The binder, a nanobody, covers a mostly helical surface of a eukaryotic SKP1-like protein, where a stretch of hydrophobic side chains lies among polar and charged ones.

Target sequence: MITLRSSDGEEFAVTETVAKMSQTICHMIEDDCVDGTIPLPNVNSNILRLVIEYCNKHVPNEQPADGSNASQTDKETMAKWDKEFLNVDNSTLFNIILAANYLNIEGLLDLGCQKVADKMRGKTPEQIRETFDIKNDYSPEEEEEVRRENQWAFE

Starting nanobody: ELQLVESGGGLVQAGGSLTVSCAASGRTSGIFIMGWSRQAPGKERELVAGITRAGTTIYADTVKGRFTISRDNAKNTLYLQMNSLKPEDTAMYYCAALAEVGPNELEFYWGQGTQVTVSG

Here is the predicted structure of the unmutated complex.
């Protein structure tokens, strides 16, 4: 079992197999964190929970617990699950993309990016800018630094 | 700051080919997706093609098999090769990018567009 600690201090216990869905975490495991806790300073608990849920769903499953036939039915079920998993608000979607990039989880990153591309359809540039400029602001110090360097009051 | 500049648009006869390109400059290291959308007169903007940093491509059904999106990371340039062009492909083509602009912050960038006109 590997313990992951979110940016806001919540800890999550996951199997090593689930943790290795992230190439970044896999590297940290190989570097042997002495206490077994891996801090993830760029991923808050709400998003980390979703990332872990994705990883749990997508680990290789050799056990018969998930079904009888691990062929085409599983592919259709997974595709439906993925679509419903990313049926989230745009702020959450972006934070999932950022976390997947930080953690180097290629499948999740590609899935999130495809969802964003689908959402571009039918929107004006201003609508998309407004929708996708929403940031997850749980760090006042980080917000202050970004605001001072890149003010977005007009565009 | 990330800037996108399209070029390569123009007039082409039906059945012909045209390549449009999009040069990205400024803060390009945080780009996750680049893509092309288009807007024909009187129609809603539609996604034409997208490419992720990992190279995964997506296409609208209306262009699949005729258009090819590609990205030259060394030149920070996005391309759309358009073959077998139809009058229905006439539109303003916009480059777009989704990029990280700060901690926990993504932003969408748009170019000014380049006109592609397909005469029948």
């Amino acid at each position: 079992m590997i313990t992951l600690r979110s940016s806001d201090g919540e800890e999550f216990a996951v199997t090593e197999t689930v943790a290795k869905m992230s190439q970044t975490i896999c590297h940290m495991i190989e570097d042997d964190c002495v206490d077994g806790t891996i801090p993830l300073p760029n991923v808050n608990s709400n998003i980390l929970r979703l990332v872990i849920e994705y990883c749990n769903k997508h680990v290789p499953n050799e056990q018969p617990a998930d079904g009888s036939n691990a062929s085409q039915t599983d592919k259709e079920t997974m595709a439906k699950w993925d679509k419903e998993f990313l049926n989230v608000d745009n702020s959450t979607l972006f934070n999932i993309i950022l976390a997947a990039n930080y953690l180097n989880i290629e499948g999740l990153l590609d899935l999130g990016c495809q969802k964003v591309a689908d959402k571009m359809r039918g929107k004006t540039p201003e609508q998309i800018r407004e929708t996708f400029d929403i940031k997850n602001d749980y760090s006042p110090e980080e917000e202050e630094e970004v605001r001072r360097e890149n003010q977005w009051a007009f565009e | 700051e990330l800037q996108l500049v399209e070029s390569g648009g123009g007039l082409v006869q039906a059945g012909g080919s045209l390549t449009v390109s999009c040069a990205a400059s400024g803060r390009t290291s945080g780009i996750f997706i680049m893509g092309w959308s288009r807007q024909a007169p009187g129609k809603e903007r539609e996604l034409v093609a997208g490419i992720t940093r990992a190279g995964t491509t997506i296409y609208a059904d209306t262009v699949k098999g005729r258009f090819t999106i590609s990205r030259d990371n060394a030149k920070n340039t996005l391309y759309l090769q358009m073959n077998s062009l139809k009058p229905e492909d006439t539109a303003m083509y916009y480059c777009a990018a989704l990029a990280e602009v700060g901690p926990n912050e993504l932003e969408f960038y748009w170019g000014q567009g380049t006109q592609v006109t397909v005469s029948g």

All structures and outcomes here are computed predictions, untested by experiment. Numbering runs sequentially along each chain, not by an antibody scheme. Each candidate changes the binder of the best design so far, called the parent.

The first candidate changes Ala54 to Ser in CDR2, where the alanine grazes target Asp110. Weaker binding is computed. Serine has no reliable modelled placement, and so light a contact does not explain the loss.

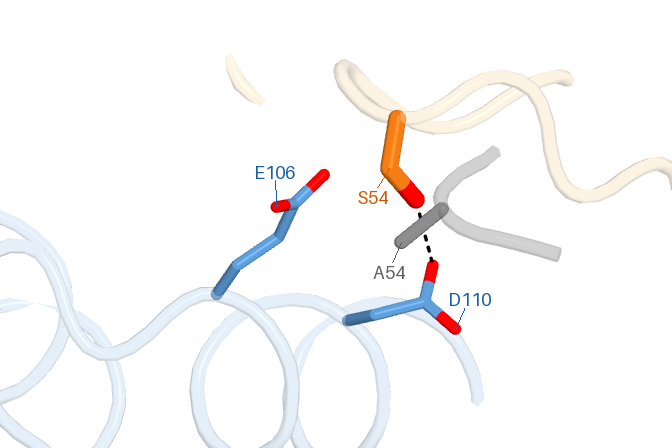
Ala54 to Ser near target Glu106 and Asp110, with the old side chain gray, the new one orange and target residues blue. The close-ups each come from a single predicted structure, whose polar contacts are dashed; some don't hold up in repeat predictions, and the text doesn't count them.

Phe108 to Met replaces a CDR3 ring that rests on target Met120 and Ile128. Due to this change, the predicted interaction is undermined. No dependable pose emerges, but a flexible methionine plausibly fills this hydrophobic patch less well than a broad ring.

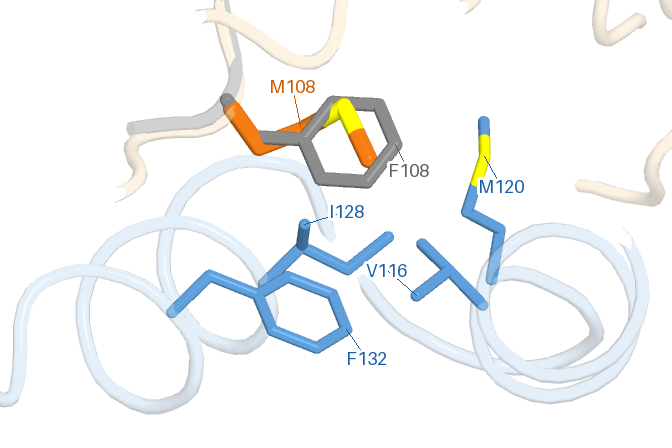
Phe108 to Met, overlaid on the parent's pose, with target Val116, Met120, Ile128 and Phe132.

Ile58 to Leu moves a branch on the CDR2 side chain lying against target Ala117. If we introduce it, we see about the same predicted binding, and the parent stays. Leucine only brushes target Gln114, Asp118 and Arg121, suggesting some latitude in shape here.

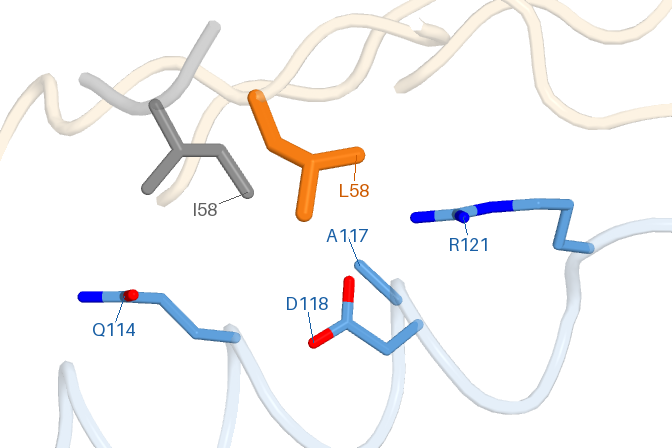
Ile58 to Leu with target Gln114, Ala117, Asp118 and Arg121.

Glu100 to Tyr puts a ring in CDR3 where glutamate leans on target Leu98. The direction of predicted binding is downward. The new contacts are uncertain, though the ring may be too bulky.

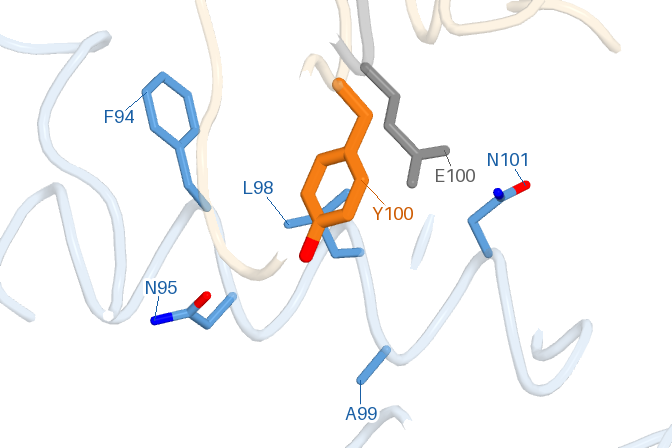
Glu100 to Tyr, overlaid on the parent's pose, with target Phe94, Leu98 and Asn101.

Phe32 to Gln comes with Gly102 to His. The CDR1 phenylalanine touches target Ile97, Leu98 and Asn101, while the CDR3 glycine has no lasting contact. For this variant, predicted affinity declines, and the pose is unresolved. Lost aromatic packing or lost loop flexibility could be responsible.

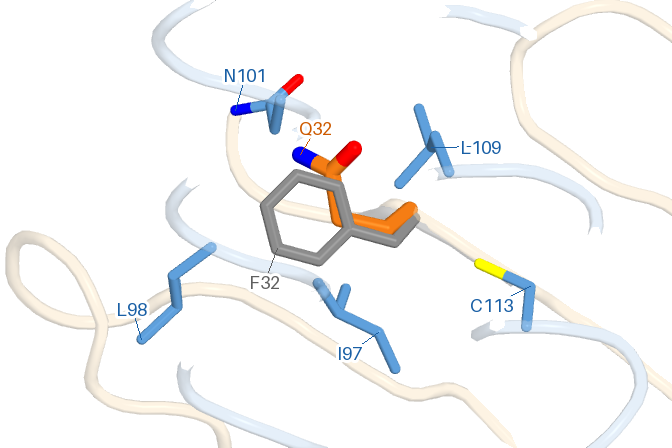
Phe32 to Gln, overlaid on the parent's pose, with target Ile97, Leu98 and Asn101.

Phe32 to Leu removes the same ring, while Ala54 to Arg adds a long, positive side chain where alanine skims target Asp110. The pair is computed to bind more weakly. With no trustworthy pose, there is no evidence of a new salt bridge, and neither change can be singled out.

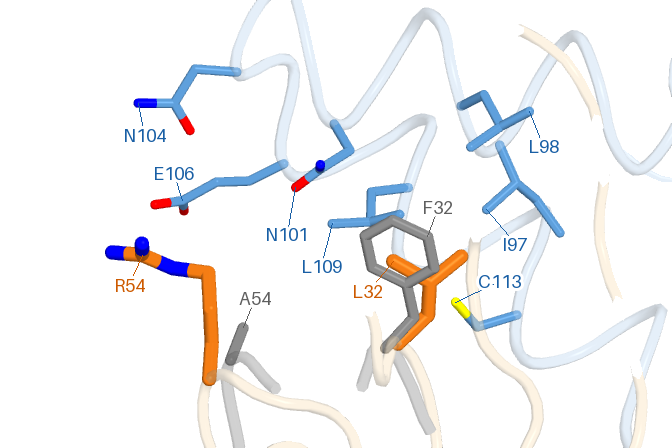
Phe32 to Leu and Ala54 to Arg, overlaid on the parent's pose, with target Ile97, Leu98, Asn101 and Glu106.

Pro103 to Asn and Leu106 to Lys both alter CDR3. The proline has no steady partner, whereas the leucine sits against target Phe94 and Leu98. With these changes, the modelled interaction is undermined and its geometry unclear. A charge on hydrophobic surface is probably costly, though losing proline may also loosen the loop.

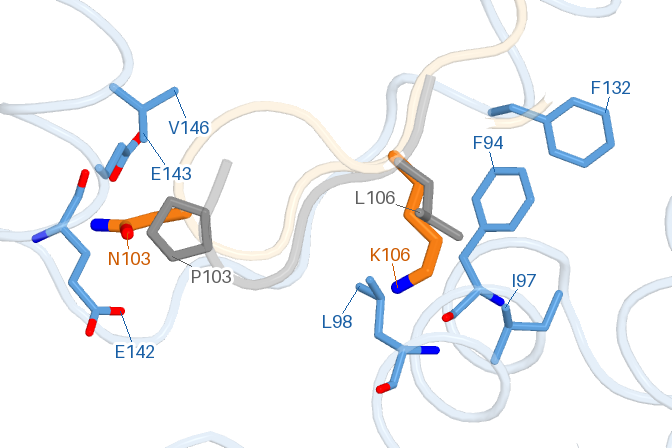
Pro103 to Asn and Leu106 to Lys, overlaid on the parent's pose, with target Phe94, Leu98, Phe132 and Glu142.

Leu106 to Ile keeps a hydrocarbon at that contact with target Phe94 and Leu98. If we make this change, we see looser predicted binding. The placement is unreliable, but since the two residues are isomers, shape presumably matters.

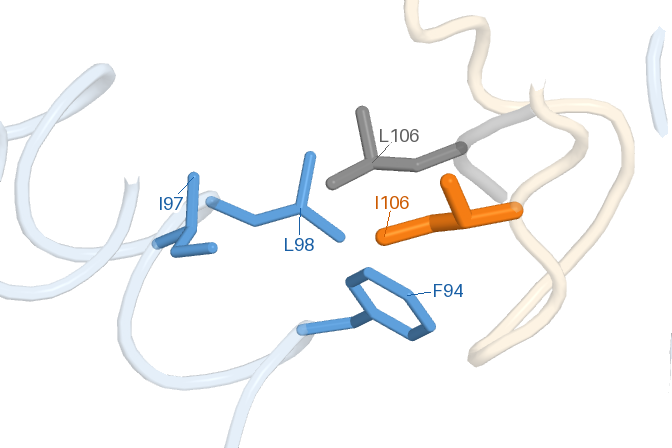
Leu106 to Ile with target Phe94, Ile97 and Leu98.

Ala54 to His sets a ring where alanine just reaches target Asp110. Predicted binding moves downward, without a settled pose. As serine also loses ground, this position may prefer something small and nonpolar.

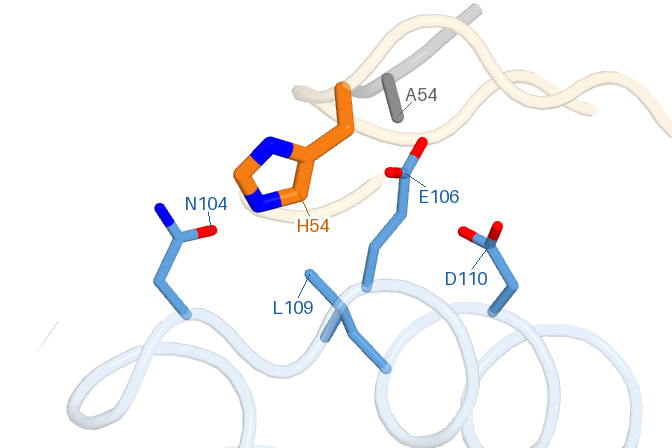
Ala54 to His with target Asn104, Glu106, Leu109 and Asp110.

Leu106 to Trp enlarges the side chain facing target Phe94 and Leu98. For this variant, computed affinity declines. Its contacts cannot be assigned, but the result again suggests a site suited to leucine's particular shape.

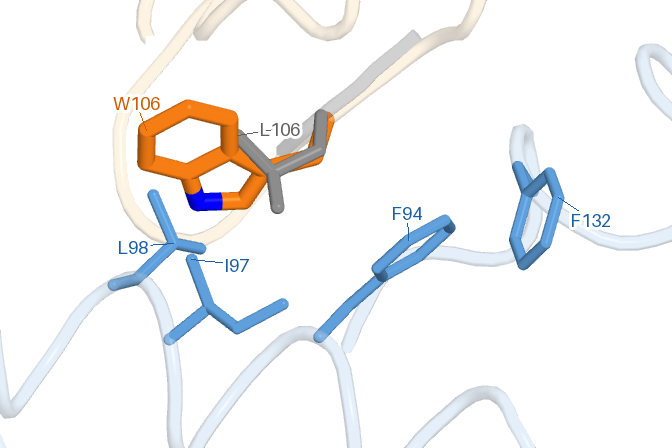
Leu106 to Trp, overlaid on the parent's pose, with target Phe94, Ile97, Leu98 and Phe132.

Ile33 to Arg brings charge to a CDR1 position that touches target Cys113 and Val116. The computation gives weaker binding and no firm pose. These nonpolar neighbours probably cannot compensate arginine for the water it would shed.

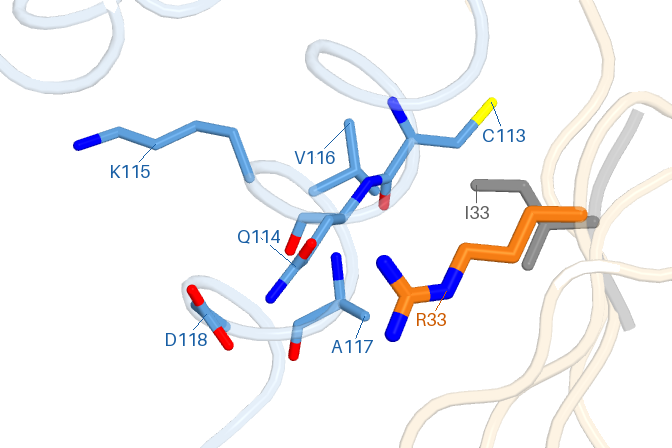
Ile33 to Arg, overlaid on the parent's pose, with target Cys113, Val116 and Ala117.

Ile33 to Leu reshapes the hydrocarbon beside target Cys113 and Val116. Due to this change, the predicted interaction is greatly reinforced, and the candidate becomes the parent. Leucine lies against target Val116 and Ala117. Binder Thr52 now meets target Asp110 and binder Glu100 hydrogen bonds to target Asn101, while binder Phe32 leaves target Leu98. Moving the branch away from the backbone seems to let all three loops seat better.

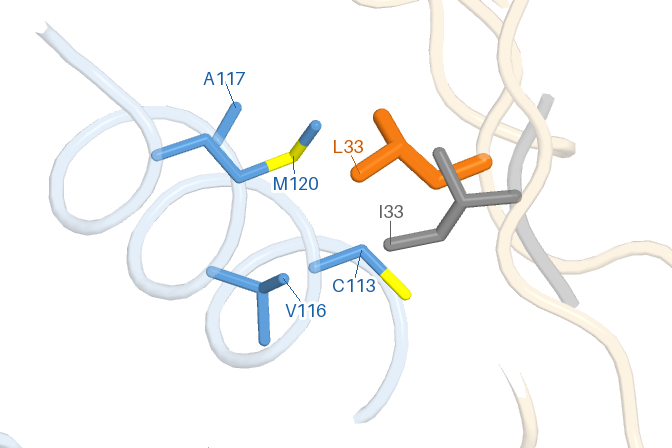
Ile33 to Leu with target Cys113, Val116, Ala117 and Met120.

Phe32 to Arg replaces a ring that, in this parent, touches target Ile97, Asn101, Leu109 and Cys113. If we introduce it, we see far looser predicted binding, with no well-defined pose. The largely nonpolar site likely suits a ring much better than a charge.

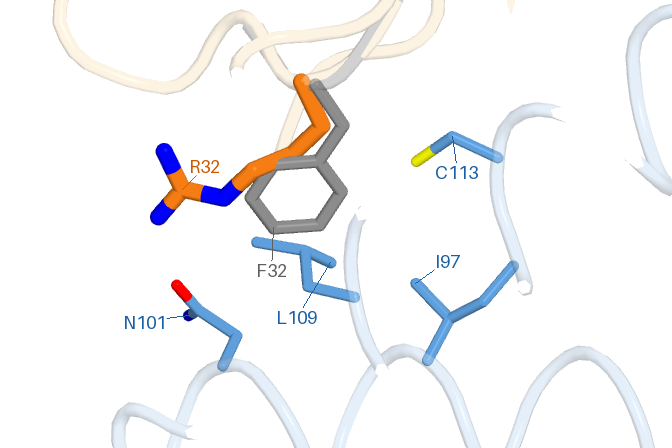
Phe32 to Arg, overlaid on the parent's pose, with target Ile97, Asn101, Leu109 and Cys113.

Glu100 to Tyr returns, now replacing a glutamate hydrogen bonded to target Asn101. The predicted direction is steeply downward. The geometry is again uncertain, but tyrosine may both crowd the site and forfeit that bond.

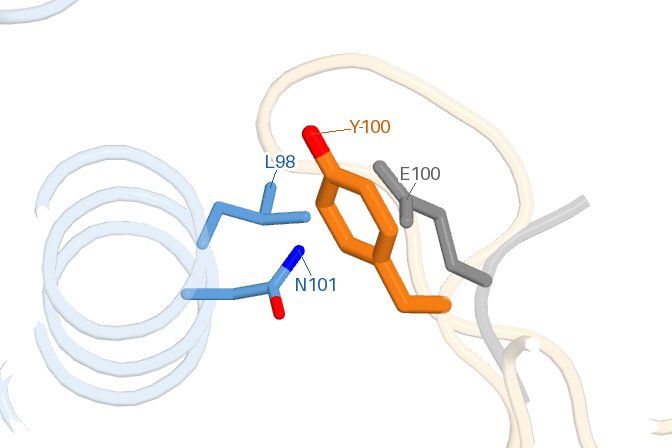
Glu100 to Tyr, overlaid on the parent's pose, with target Leu98 and Asn101.

Thr56 to Asn alters a CDR2 residue that hydrogen bonds to target Asp110 and rests on target Gln114. For this variant, expected affinity declines sharply. No credible pose results, and the longer amide may be unable to stand in for threonine's hydroxyl and methyl.

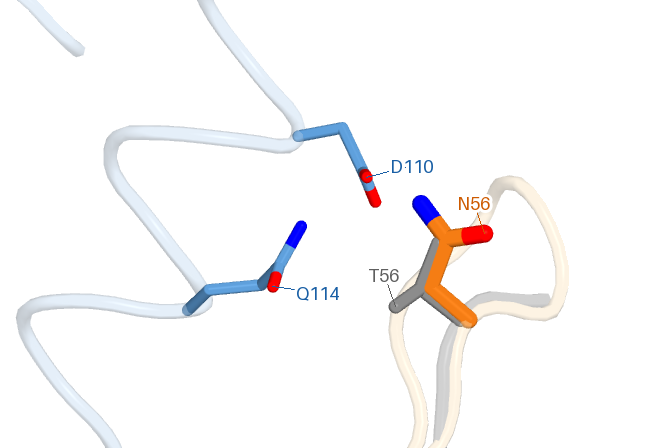
Thr56 to Asn, overlaid on the parent's pose, with target Asp110 and Gln114.

Phe32 to His is paired with Arg53 to Trp. The phenylalanine sits among target Ile97, Asn101, Leu109 and Cys113, and the CDR2 arginine hydrogen bonds to that same Asn101. Much weaker binding is computed, with the arrangement unresolved. A more polar ring, a lost hydrogen bond or both could account for it.

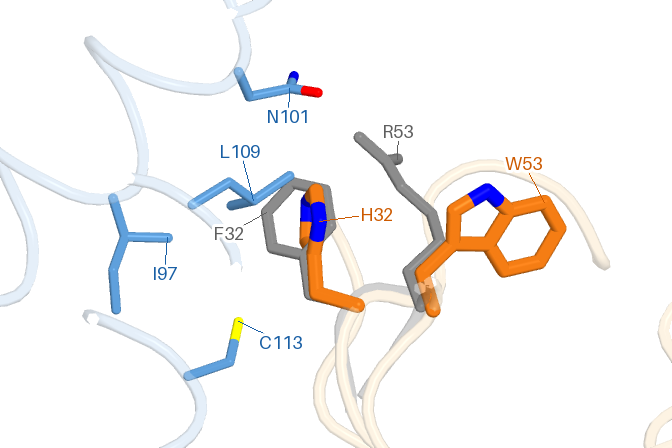
Phe32 to His and Arg53 to Trp, overlaid on the parent's pose, with target Ile97, Asn101, Leu109 and Cys113.

Tyr59 to Trp accompanies a change of the binder's own Leu98 to Phe. The CDR2 tyrosine grazes target Arg121, and the CDR3 leucine touches target Val116. Due to the pair, the modelled interaction is reinforced, and both are carried forward. Trp59 makes a backbone hydrogen bond to target Arg121, while Phe98 spans target Phe94, Ile97 and Val116. Binder Ile58 shifts from target Gln114 to Ala117, and binder Leu33 and Trp110 lose contact with target Val116 and Met120, respectively. Broader hydrophobic coverage and the new bond may both help, but their shares cannot be separated.

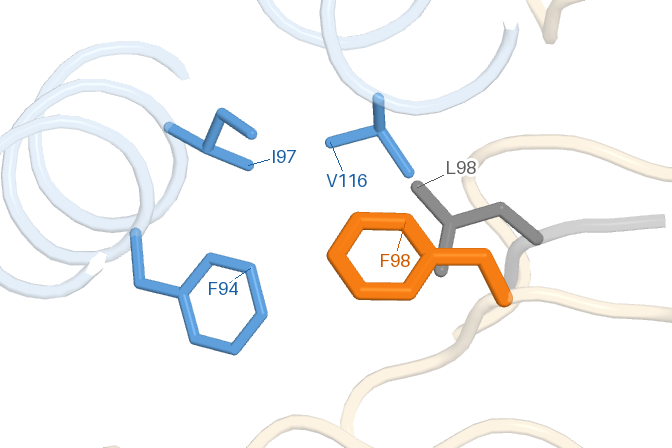
Binder Leu98 to Phe with target Phe94, Ile97 and Val116.

Glu100 to Gln neutralizes a side chain that now only skims target Leu98 and Asn101. If we introduce it, we see tighter predicted binding, and the change is kept. Glutamine rests on target Leu98 and hydrogen bonds to target Asn101, although binder Phe108 loses contact with target Ile134. An amide keeps glutamate's reach, can donate as well as accept hydrogen bonds, and is probably easier to bury beside a leucine.

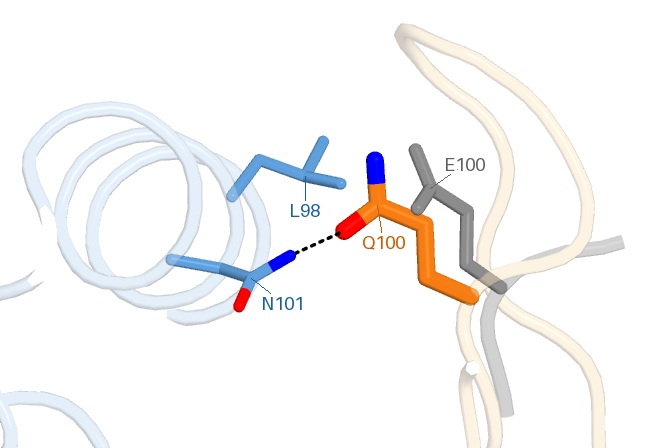
Glu100 to Gln with target Leu98 and Asn101.

The best design overall combines Ile33 to Leu, Tyr59 to Trp, Leu98 to Phe and Glu100 to Gln. It is predicted to bind far better than the starting nanobody, with a confidently modelled interface.

Final sequence: ELQLVESGGGLVQAGGSLTVSCAASGRTSGIFLMGWSRQAPGKERELVAGITRAGTTIWADTVKGRFTISRDNAKNTLYLQMNSLKPEDTAMYYCAAFAQVGPNELEFYWGQGTQVTVSG

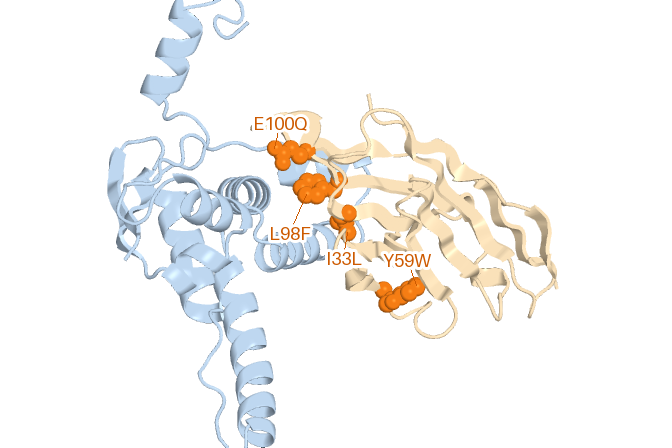
The final complex, with the target pale blue, the binder pale orange and side chains that differ from the start as orange spheres.

The predictions favor closely fitted hydrophobic side chains over the target's nonpolar stretch. Binder Phe32 covers target Ile97, Leu109 and Cys113, binder Phe98 and Leu106 share target Phe94 and Ile97, and binder Phe108 reaches from target Phe94 and Val116 to Met120, Ile128 and Phe132. Leucine is preferred to isoleucine at binder position 106 and especially at 33, beside target Ala117, while position 58 accepts either.

Around this core, they favor specific polar partners: binder Arg53 and a neutral Gln100 for target Asn101, with Arg53 also forming a salt bridge to target Glu106, and binder Thr52 and Thr56 for target Asp110. Binder Trp59, favored together with Phe98, adds a backbone hydrogen bond to target Arg121.

On the binder, the predictions argue against arginine at 32 or 33, tyrosine at 100, tryptophan at 106, methionine at 108, asparagine at 56, and serine or histidine in place of Ala54. Matching the target's general chemistry appears insufficient unless the side chain's length and branching also fit.